Interviewer: The starting design is an 80-residue minibinder against tum1, a probable 3-mercaptopyruvate sulfurtransferase from Schizosaccharomyces pombe.

Target: MFSVGKKISFILPIKGVLQKLKDNAQKTVLLDATWYLPTDTKNGKKEYLESRLPGAQYFDIDEAKDHKNPLPHMLPPADEFASYVGKLGIDRNTNVIIYDRKGFFSSPRVFWTFKVFGHEHVFLFPNAFNAWKTEGLELETGEPRTPKPVVYEGAKLNKDLVASFDDIVKVIESPDAAGVHIVDARAHERFLGNVPESRPGLASGHIPTSINIPFTETTAAGITAPKPEEDLEKVFSSHGLTDKSVPIITSCGSGVTASVLFAALKECGFKDVRVYDESWSGYGKRANEDSSLLATGP

Starting binder: DKYVRIRISGVDPELLRKFAEEVQRIAEKYGVKVEIYVDGDTIEITLRGLSEDTAEWLIFELRFLAYELGIKVEVEFRKE

Modelled complex:
């Protein structure tokens, strides 16, 4: 007996994107979430100003953050999130479709941010520029369109999607009783503790009990798209992640690539996935001062 | 022919070796040939046999790898 109901993916192919853009019953906003490492010569805002998907607005990860927190990329306060996205023409009922120029690198962080503040109509569009060109559609150039600002009401942090340092400590103090998997998206050598951290004052290693799934294991070559769901299932099961009801906390350096794992896990039907927003930037400082918080090696 | 060249100097030899090993692994993923030359305190890694699209994706991964390992690199892409 087959069920008529189908899983609705938040990861949209171009035809799904075009369908939502044509729907006059509900407003859709495209967001360019392109972000590059500080050491990269490219700049996402500059690229957006040169060309973009038609009508896209720019979401700046380095602007939409907690400016009072010294840690990088921390979630903004809910009222500041609401003000920020309202200026982009996004209200609670707006369909938000997020892409980044690399395909599937920084856009999952923005997707997670919307989910954290209770925005349900949010989607990812991987490999957007290649898909757009293959469909025979033109990019927008020249002056970006100016959105009509709106009021965003009801932004409230959903604690079910965010892990705190205290949540991490509870897991490592009682790993069997906690029943939570901590998954580290960083490169293997950082996880092992074999290389110094680039930021001063951070220990080299990982959170005790955590497992390492470098985020590129979940992406196609060039970080253009997530792997197909079947291949994602194989990646996760090879790391012992088979029970989709078991809680998972993803971590990385600063919360960007942990959100890639968040999106990949949710696509595979994992029910309880949180991002540890501080990630190593916050944890590694504490672990540098308290060796009971630090593990190294496999 | 097209190539990506990486230059590194003033880096701990063990960290440099680990970087070069990871570059070789990434190059295999793309089917790209790797050449390594040492000139004094500078190491030069050249990746050949790639299209322009492959080069752009490779450079992004290489910059991400360098960032992850805390090393500074000069990366260039050339068309010959």
């Amino acid at each position: 007996m087959f069920s008529v109901g189908k899983k609705i993916s938040f990861i949209l192919p171009i035809k799904g994107v075009l369908q939502k853009l044509k729907d006059n019953a509900q407003k859709t906003v495209l967001l360019d979430a392109t972000w590059y490492l500080p050491t990269d010569t490219k700049n996402g805002k500059k690229e957006y100003l040169e060309s973009r998907l038609p009508g896209a607005q720019y979401f700046d990860i380095d602007e939409a953050k907690d400016h009072k927190n010294p840690l990088p990329h921390m979630l903004p306060p809910a009222d500041e999130f609401a003000s920020y996205v309202g200026k982009l023409g996004i209200d609670r009922n707006t369909n938000v479709i997020i892409y980044d120029r690399k395909g599937f690198f920084s856009s999952p962080r923005v997707f997670w941010t919307f989910k954290v503040f209770g925005h349900e109509h949010v989607f990812l569009f991987p490999n957007a520029f290649n898909a757009w060109k293959t469909e025979g559609l033109e990019l927008e150039t020249g002056e970006p369109r100016t959105p009509k600002p709106v009021v965003y009401e009801g932004a409230k942090l959903n604690k079910d999607l965010v892990a705190s340092f205290d949540d991490i400590v509870k897991v490592i103090e009682s790993p069997d009783a906690a029943g939570v998997h901590i998954v580290d998206a960083r490169a293997h050598e950082r996880f092992l503790g074999n290389v110094p951290e680039s930021r001063p004052g951070l220990a080299s290693g990982h959170i005790p009990t955590s497992i390492n799934i470098p985020f590129t294991e979940t992406t196609a070559a060039g970080i253009t798209a997530p792997k197909p769901e079947e291949d994602l299932e194989k990646v996760f099961s090879s790391h012992g992640l088979t029970d989709k009801s078991v809680p998972i906390i993803t971590s990385c350096g600063s919360g960007v690539t942990a959100s890639v794992l968040f999106a990949a896990l949710k696509e595979c039907g994992f029910k309880d996935v949180r991002v540890y927003d501080e990630s190593w930037s916050g944890y590694g400082k504490r672990a540098n001062e308290d060796s009971s918080l630090l593990a190294t090696g496999p | 022919d097209k190539y990506v060249r990486i230059r590194i100097s003033g880096v701990d030899p063990e960290l440099l070796r680990k970087f070069a090993e990871e570059v070789q692994r990434i190059a295999e993923k793309y089917g790209v040939k790797v050449e390594i030359y040492v000139d004094g305190d500078t190491i030069e890694i050249t990746l050949r046999g790639l299209s322009e699209d492959t080069a752009e994706w490779l450079i992004f991964e290489l910059r991400f790898l360098a960032y992850e390992l805390g090393i500074k690199v000069e990366v260039e892409f050339r068309k010959e």

How does it sit?

Designer: Every structure and binding outcome here comes from computation, not measurement. The binder's second helix lays Trp57, Phe60, Phe64 and Tyr67 across a target surface that includes Leu37, Phe105, Phe215 and Ile223. Its Glu68 forms a salt bridge with target Arg190 and a hydrogen bond to the backbone of target Ala187. From the first helix, Lys18 pairs with target Glu189.

Interviewer: What happens with K18L and F60L?

Designer: Computed binding goes down. Leucine cannot keep Lys18's salt bridge, and it replaces a ring that rested against target Tyr36, Lys102, Phe105 and Ile223. No reliable pose emerges.

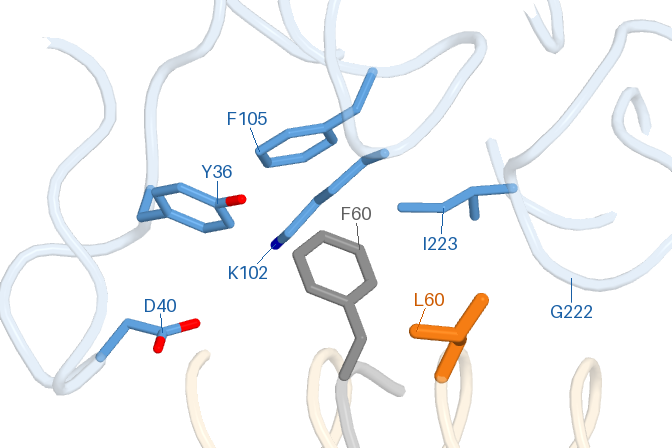
F60L near target Tyr36, Lys102, Phe105 and Ile223, with the old side chain gray, the new one orange and target residues blue. Here and below, any dashes link polar atoms that lie close in one sampled model; the text follows the consensus of the predictions, so the two can differ.

Interviewer: And E22Y with F60L?

Designer: Again computed binding falls. Tyrosine removes a negative charge near target Glu189, which might ease repulsion, but this mutant cannot be placed with confidence.

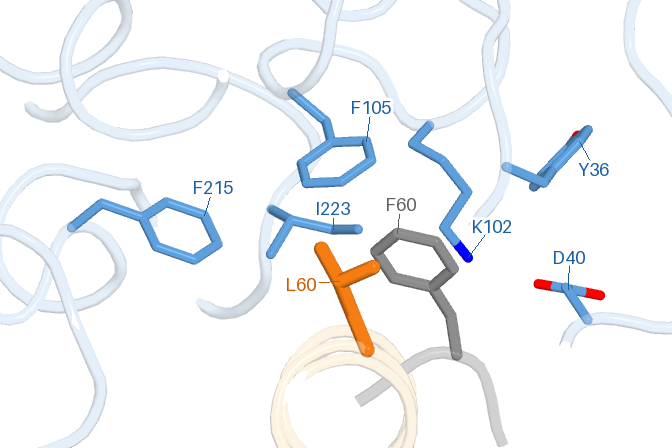
F60L with target Lys102, Phe105, Phe215 and Ile223.

Interviewer: What about F60L alone?

Designer: That is enough to lower computed binding and leave the pose uncertain. In this design, leucine apparently cannot replace the ring's packing around target Phe105.

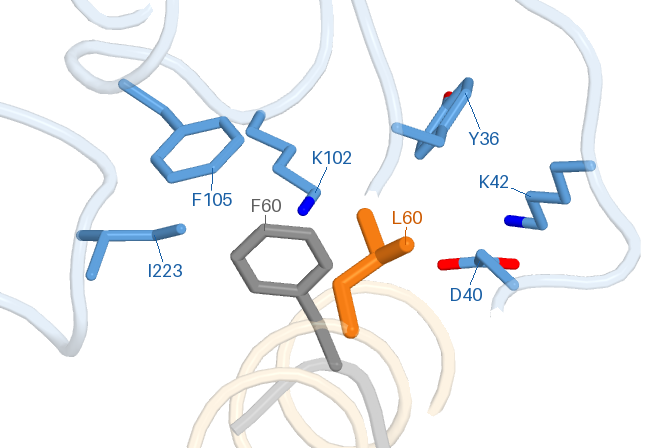
F60L beside target Tyr36, Lys102, Phe105 and Ile223.

Interviewer: Suppose L15I and K18M accompany F60L?

Designer: Computed binding drops, with no dependable pose. Binder Leu15 touched target Val195, and methionine gives up Lys18's charge, but F60L could account for the loss by itself.

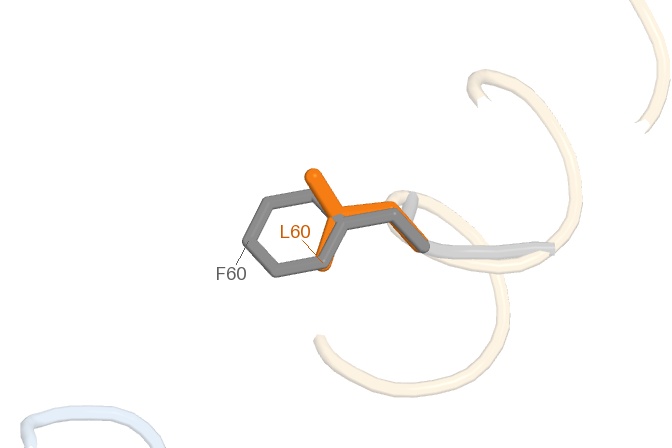
F60L, with the old binder laid onto the new pose.

Interviewer: How about E22L, Q24I, E61Y and F64W?

Designer: Computed binding goes up sharply, making this the running best. On the second helix, Trp64 keeps phenylalanine's contacts with target Leu37 and Phe215, and trades Phe105 and Thr257 for Ala187 and Thr216. Binder Tyr61 also meets Thr216, whereas Glu61 only grazed the target. Binder Leu22 and Ile24 make no lasting contact. The larger rings plausibly fill the site better, though no substitution is isolated.

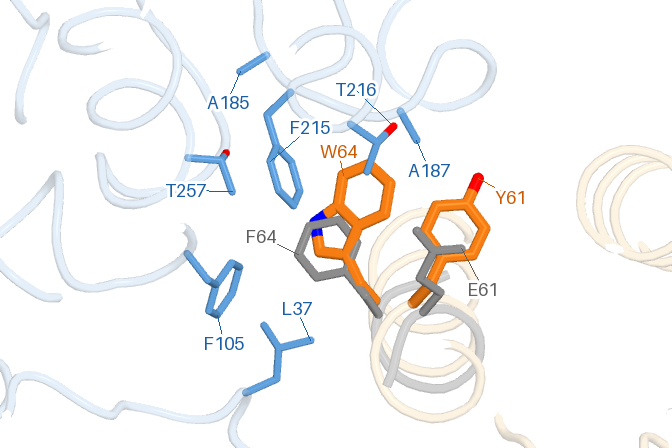
F64W and E61Y among target Leu37, Ala187, Phe215 and Thr216.

Interviewer: From there, what do E56D, W64F and L65V do?

Designer: They send computed binding far down, and the pose becomes unreliable. Binder Glu56 and Leu65 hardly reached the target, so losing Trp64's broad packing is the likeliest cause, although valine also suits helices poorly.

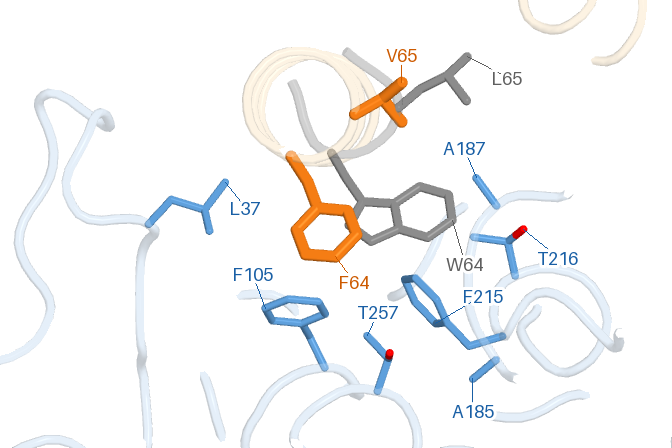
W64F and L65V near target Leu37, Ala187, Phe215 and Thr216.

Interviewer: And Y30N, F60K and E68W?

Designer: Computed binding falls steeply, leaving no trustworthy pose. The mutant removes the rings that met target Ala221 and Phe105, plus the carboxylate that held target Arg190 and Ala187. Any of these could matter.

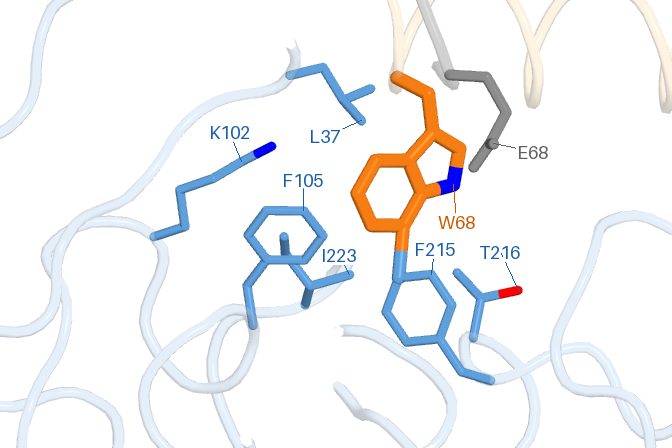
E68W near target Leu37, Phe105 and Phe215, with the old binder laid onto the new pose.

Interviewer: What comes of K18R, L22E and K29R?

Designer: Computed binding rises, and this becomes the running best. Arg18 bridges to target Glu189 just as lysine did, while binder positions 22 and 29 have no steady contact before or after. The contacts don't explain the gain.

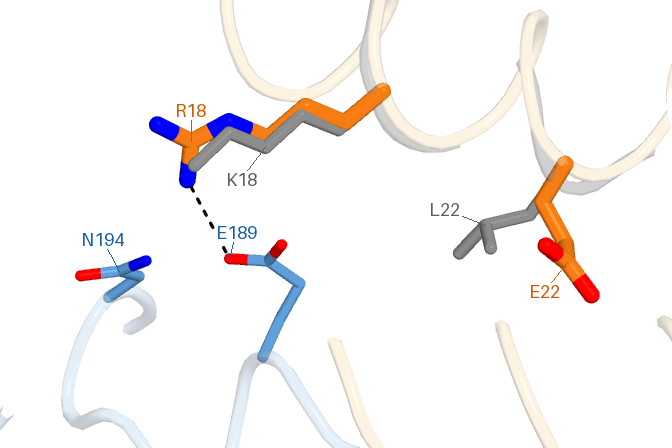
K18R and L22E with target Glu189 and Asn194.

Interviewer: What about W57M, F60D and Y61Q?

Designer: Computed binding holds about level, so they are not kept. Met57 retains target Ala221, Asp60 retains target Lys102 and Ile223 but loses Phe105, and Gln61 shifts from target Thr216 to Gly222. Binder Arg18 and Tyr30 gain hydrogen bonds to the target backbone, which may offset the missing rings. Aspartate may also suit the nearby positive Lys102.

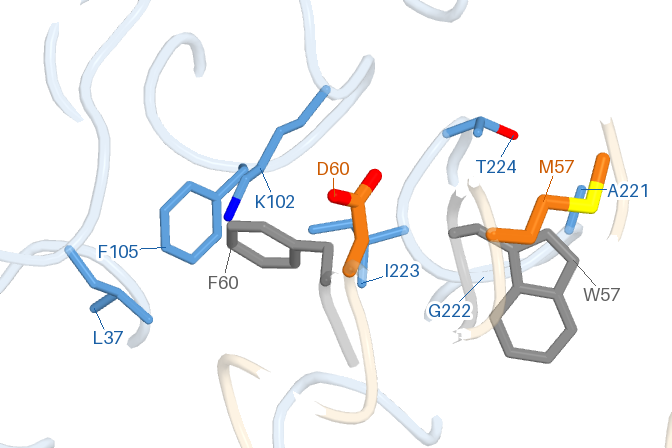
F60D and W57M near target Lys102, Phe105, Ala221 and Ile223.

Interviewer: And R18Y, Y67F and E68L?

Designer: There is little change in computed binding, and the running best stays. The pose differs, however. Tyr18 leaves target Glu189 for Lys102, Gly222 and Ile223. Phe67 moves from the target's Leu37 loop to Arg190, Glu197 and Ser198, and Leu68, unable to form a salt bridge, meets target Phe105 and Phe215. This says little about tolerance in the original arrangement.

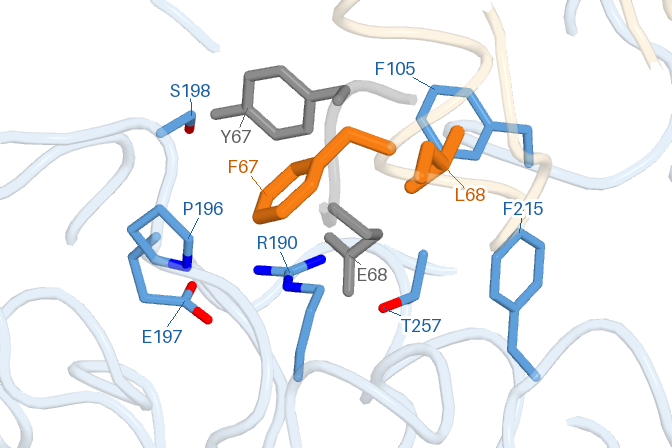
Y67F and E68L with target Phe105, Arg190, Glu197 and Phe215.

Interviewer: How do R18K, R29K and T54L fare?

Designer: Computed binding edges up, and all three carry forward. Lys18 preserves the bridge to target Glu189, while binder positions 29 and 54 still lack steady contacts. Leucine favors helices more than threonine does, which might explain the slight gain.

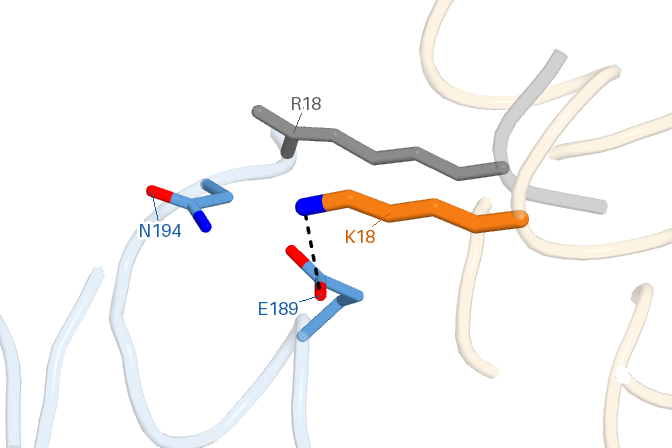
R18K beside target Glu189 and Asn194.

Interviewer: What about K29E with L69M?

Designer: Computed binding stays about the same, so neither is kept. Glu29 now brushes target Ala221, and Met69 only skims target Glu189, where leucine packed. Binder Tyr30 gains hydrogen bonds to the target backbone while Glu68 loses packing against target Arg190, perhaps an even trade.

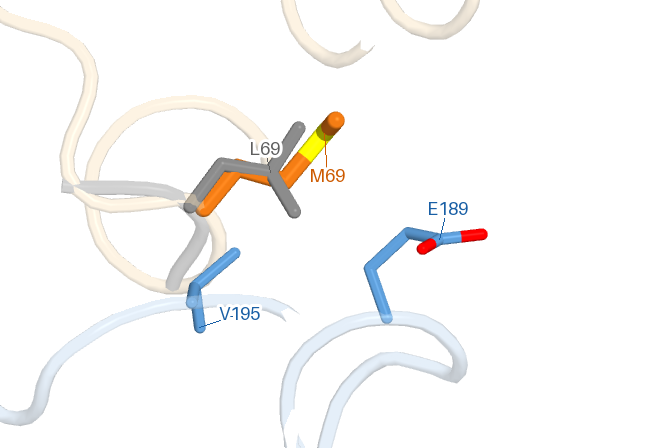
L69M near target Glu189 and Val195.

Interviewer: And L15F, E56W and Y67Q?

Designer: Computed binding goes down a long way, with no credible pose. Binder Tyr67 lay against target Leu37, Pro38 and Thr39, and glutamine may cover that loop poorly. Added bulk at binder position 15, by target Val195, or at the peripheral position 56 could also be responsible.

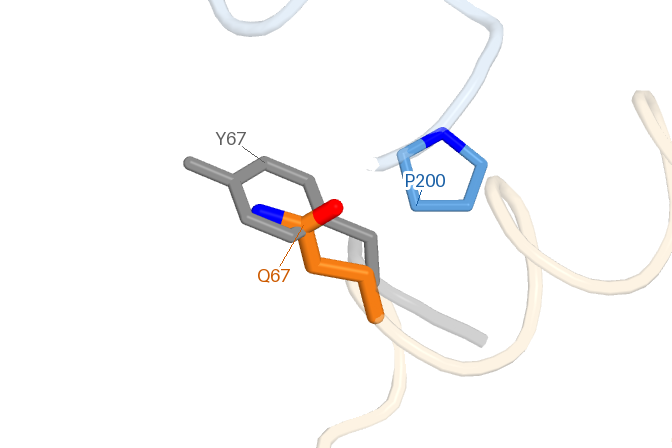
Y67Q near target Pro200, with the old binder laid onto the new pose.

Interviewer: What does L69M do alone?

Designer: It leaves computed binding essentially unchanged and is not retained. Methionine rests against target Glu189 as leucine did, suggesting either hydrophobic side chain serves.

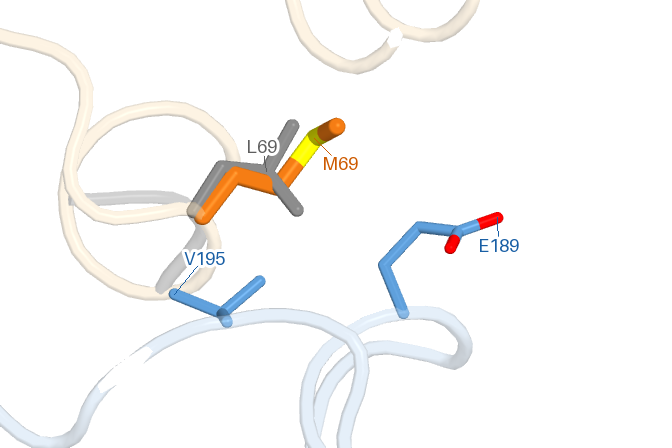
L69M with target Glu189 and Val195.

Interviewer: And V75I?

Designer: Computed binding goes up, giving a new running best. This position on the binder's fourth strand has no steady target contact with either side chain, but binder Leu15 gains packing against target Glu189. The extra carbon may act indirectly, by adjusting the binder's own packing.

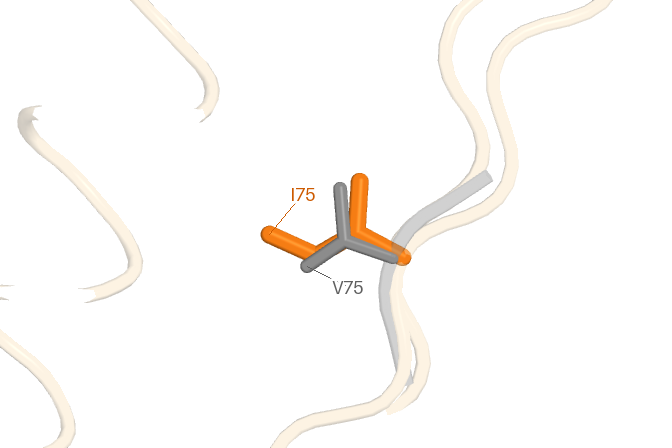
V75I in the binder.

Interviewer: What happens with D12N, D53Y and L69M?

Designer: Computed binding barely moves, so the running best stands. Asp53 only grazed target Gly222, whereas Tyr53 hydrogen-bonds to target Asn127 and leans on Asn130. Binder Asn12, in a loop, stays marginal, and Met69 loosens against target Glu189. Binder Glu56 gains a salt bridge to target Lys102, but binder Leu15, Tyr30 and Trp64 lose some packing, possibly cancelling the gains.

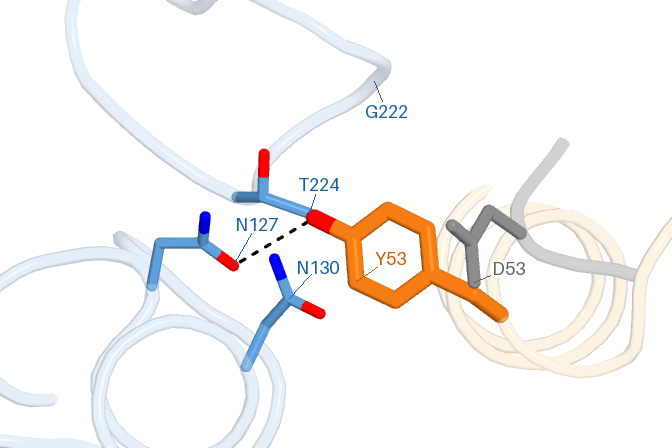
D53Y with target Asn127, Asn130, Gly222 and Thr224.

Interviewer: Which design is best overall?

Designer: The one carrying Q24I, T54L, E61Y, F64W and V75I, with computed binding far above the start and a confidently predicted interface.

Final binder: DKYVRIRISGVDPELLRKFAEEVIRIAEKYGVKVEIYVDGDTIEITLRGLSEDLAEWLIFYLRWLAYELGIKVEIEFRKE

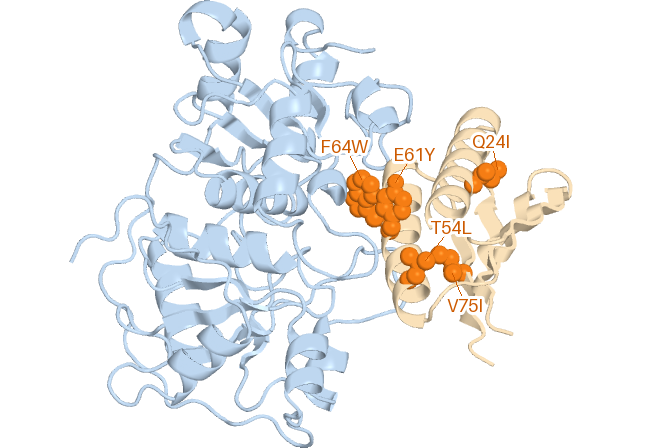
The final complex, target pale blue and binder pale orange, with side chains that differ from the start as orange spheres.

Interviewer: What does this target want from a binder?

Designer: The predictions favor a helix presenting aromatic side chains: Trp64 against target Leu37, Ala187 and Phe215, Tyr61 on target Thr216, and Tyr67 along the target's Leu37 loop. Complementary charges accompany them, with Glu68 facing target Arg190 and lysine or arginine at 18 facing target Glu189. Binder Leu15, Tyr30, Trp57 and leucine or methionine at 69 add hydrophobic packing, while isoleucine is preferred at 75, away from the interface.

Phe60 suits target Lys102 and Phe105, although one combination replaces the binder's rings at 57, 60 and 61 without a predicted loss. The predictions argue against leucine at 60, at least in the starting design. Less certainly, because other substitutions came along, they also discourage shrinking Trp64 or placing lysine at 60, glutamine at 67 or tryptophan at 68.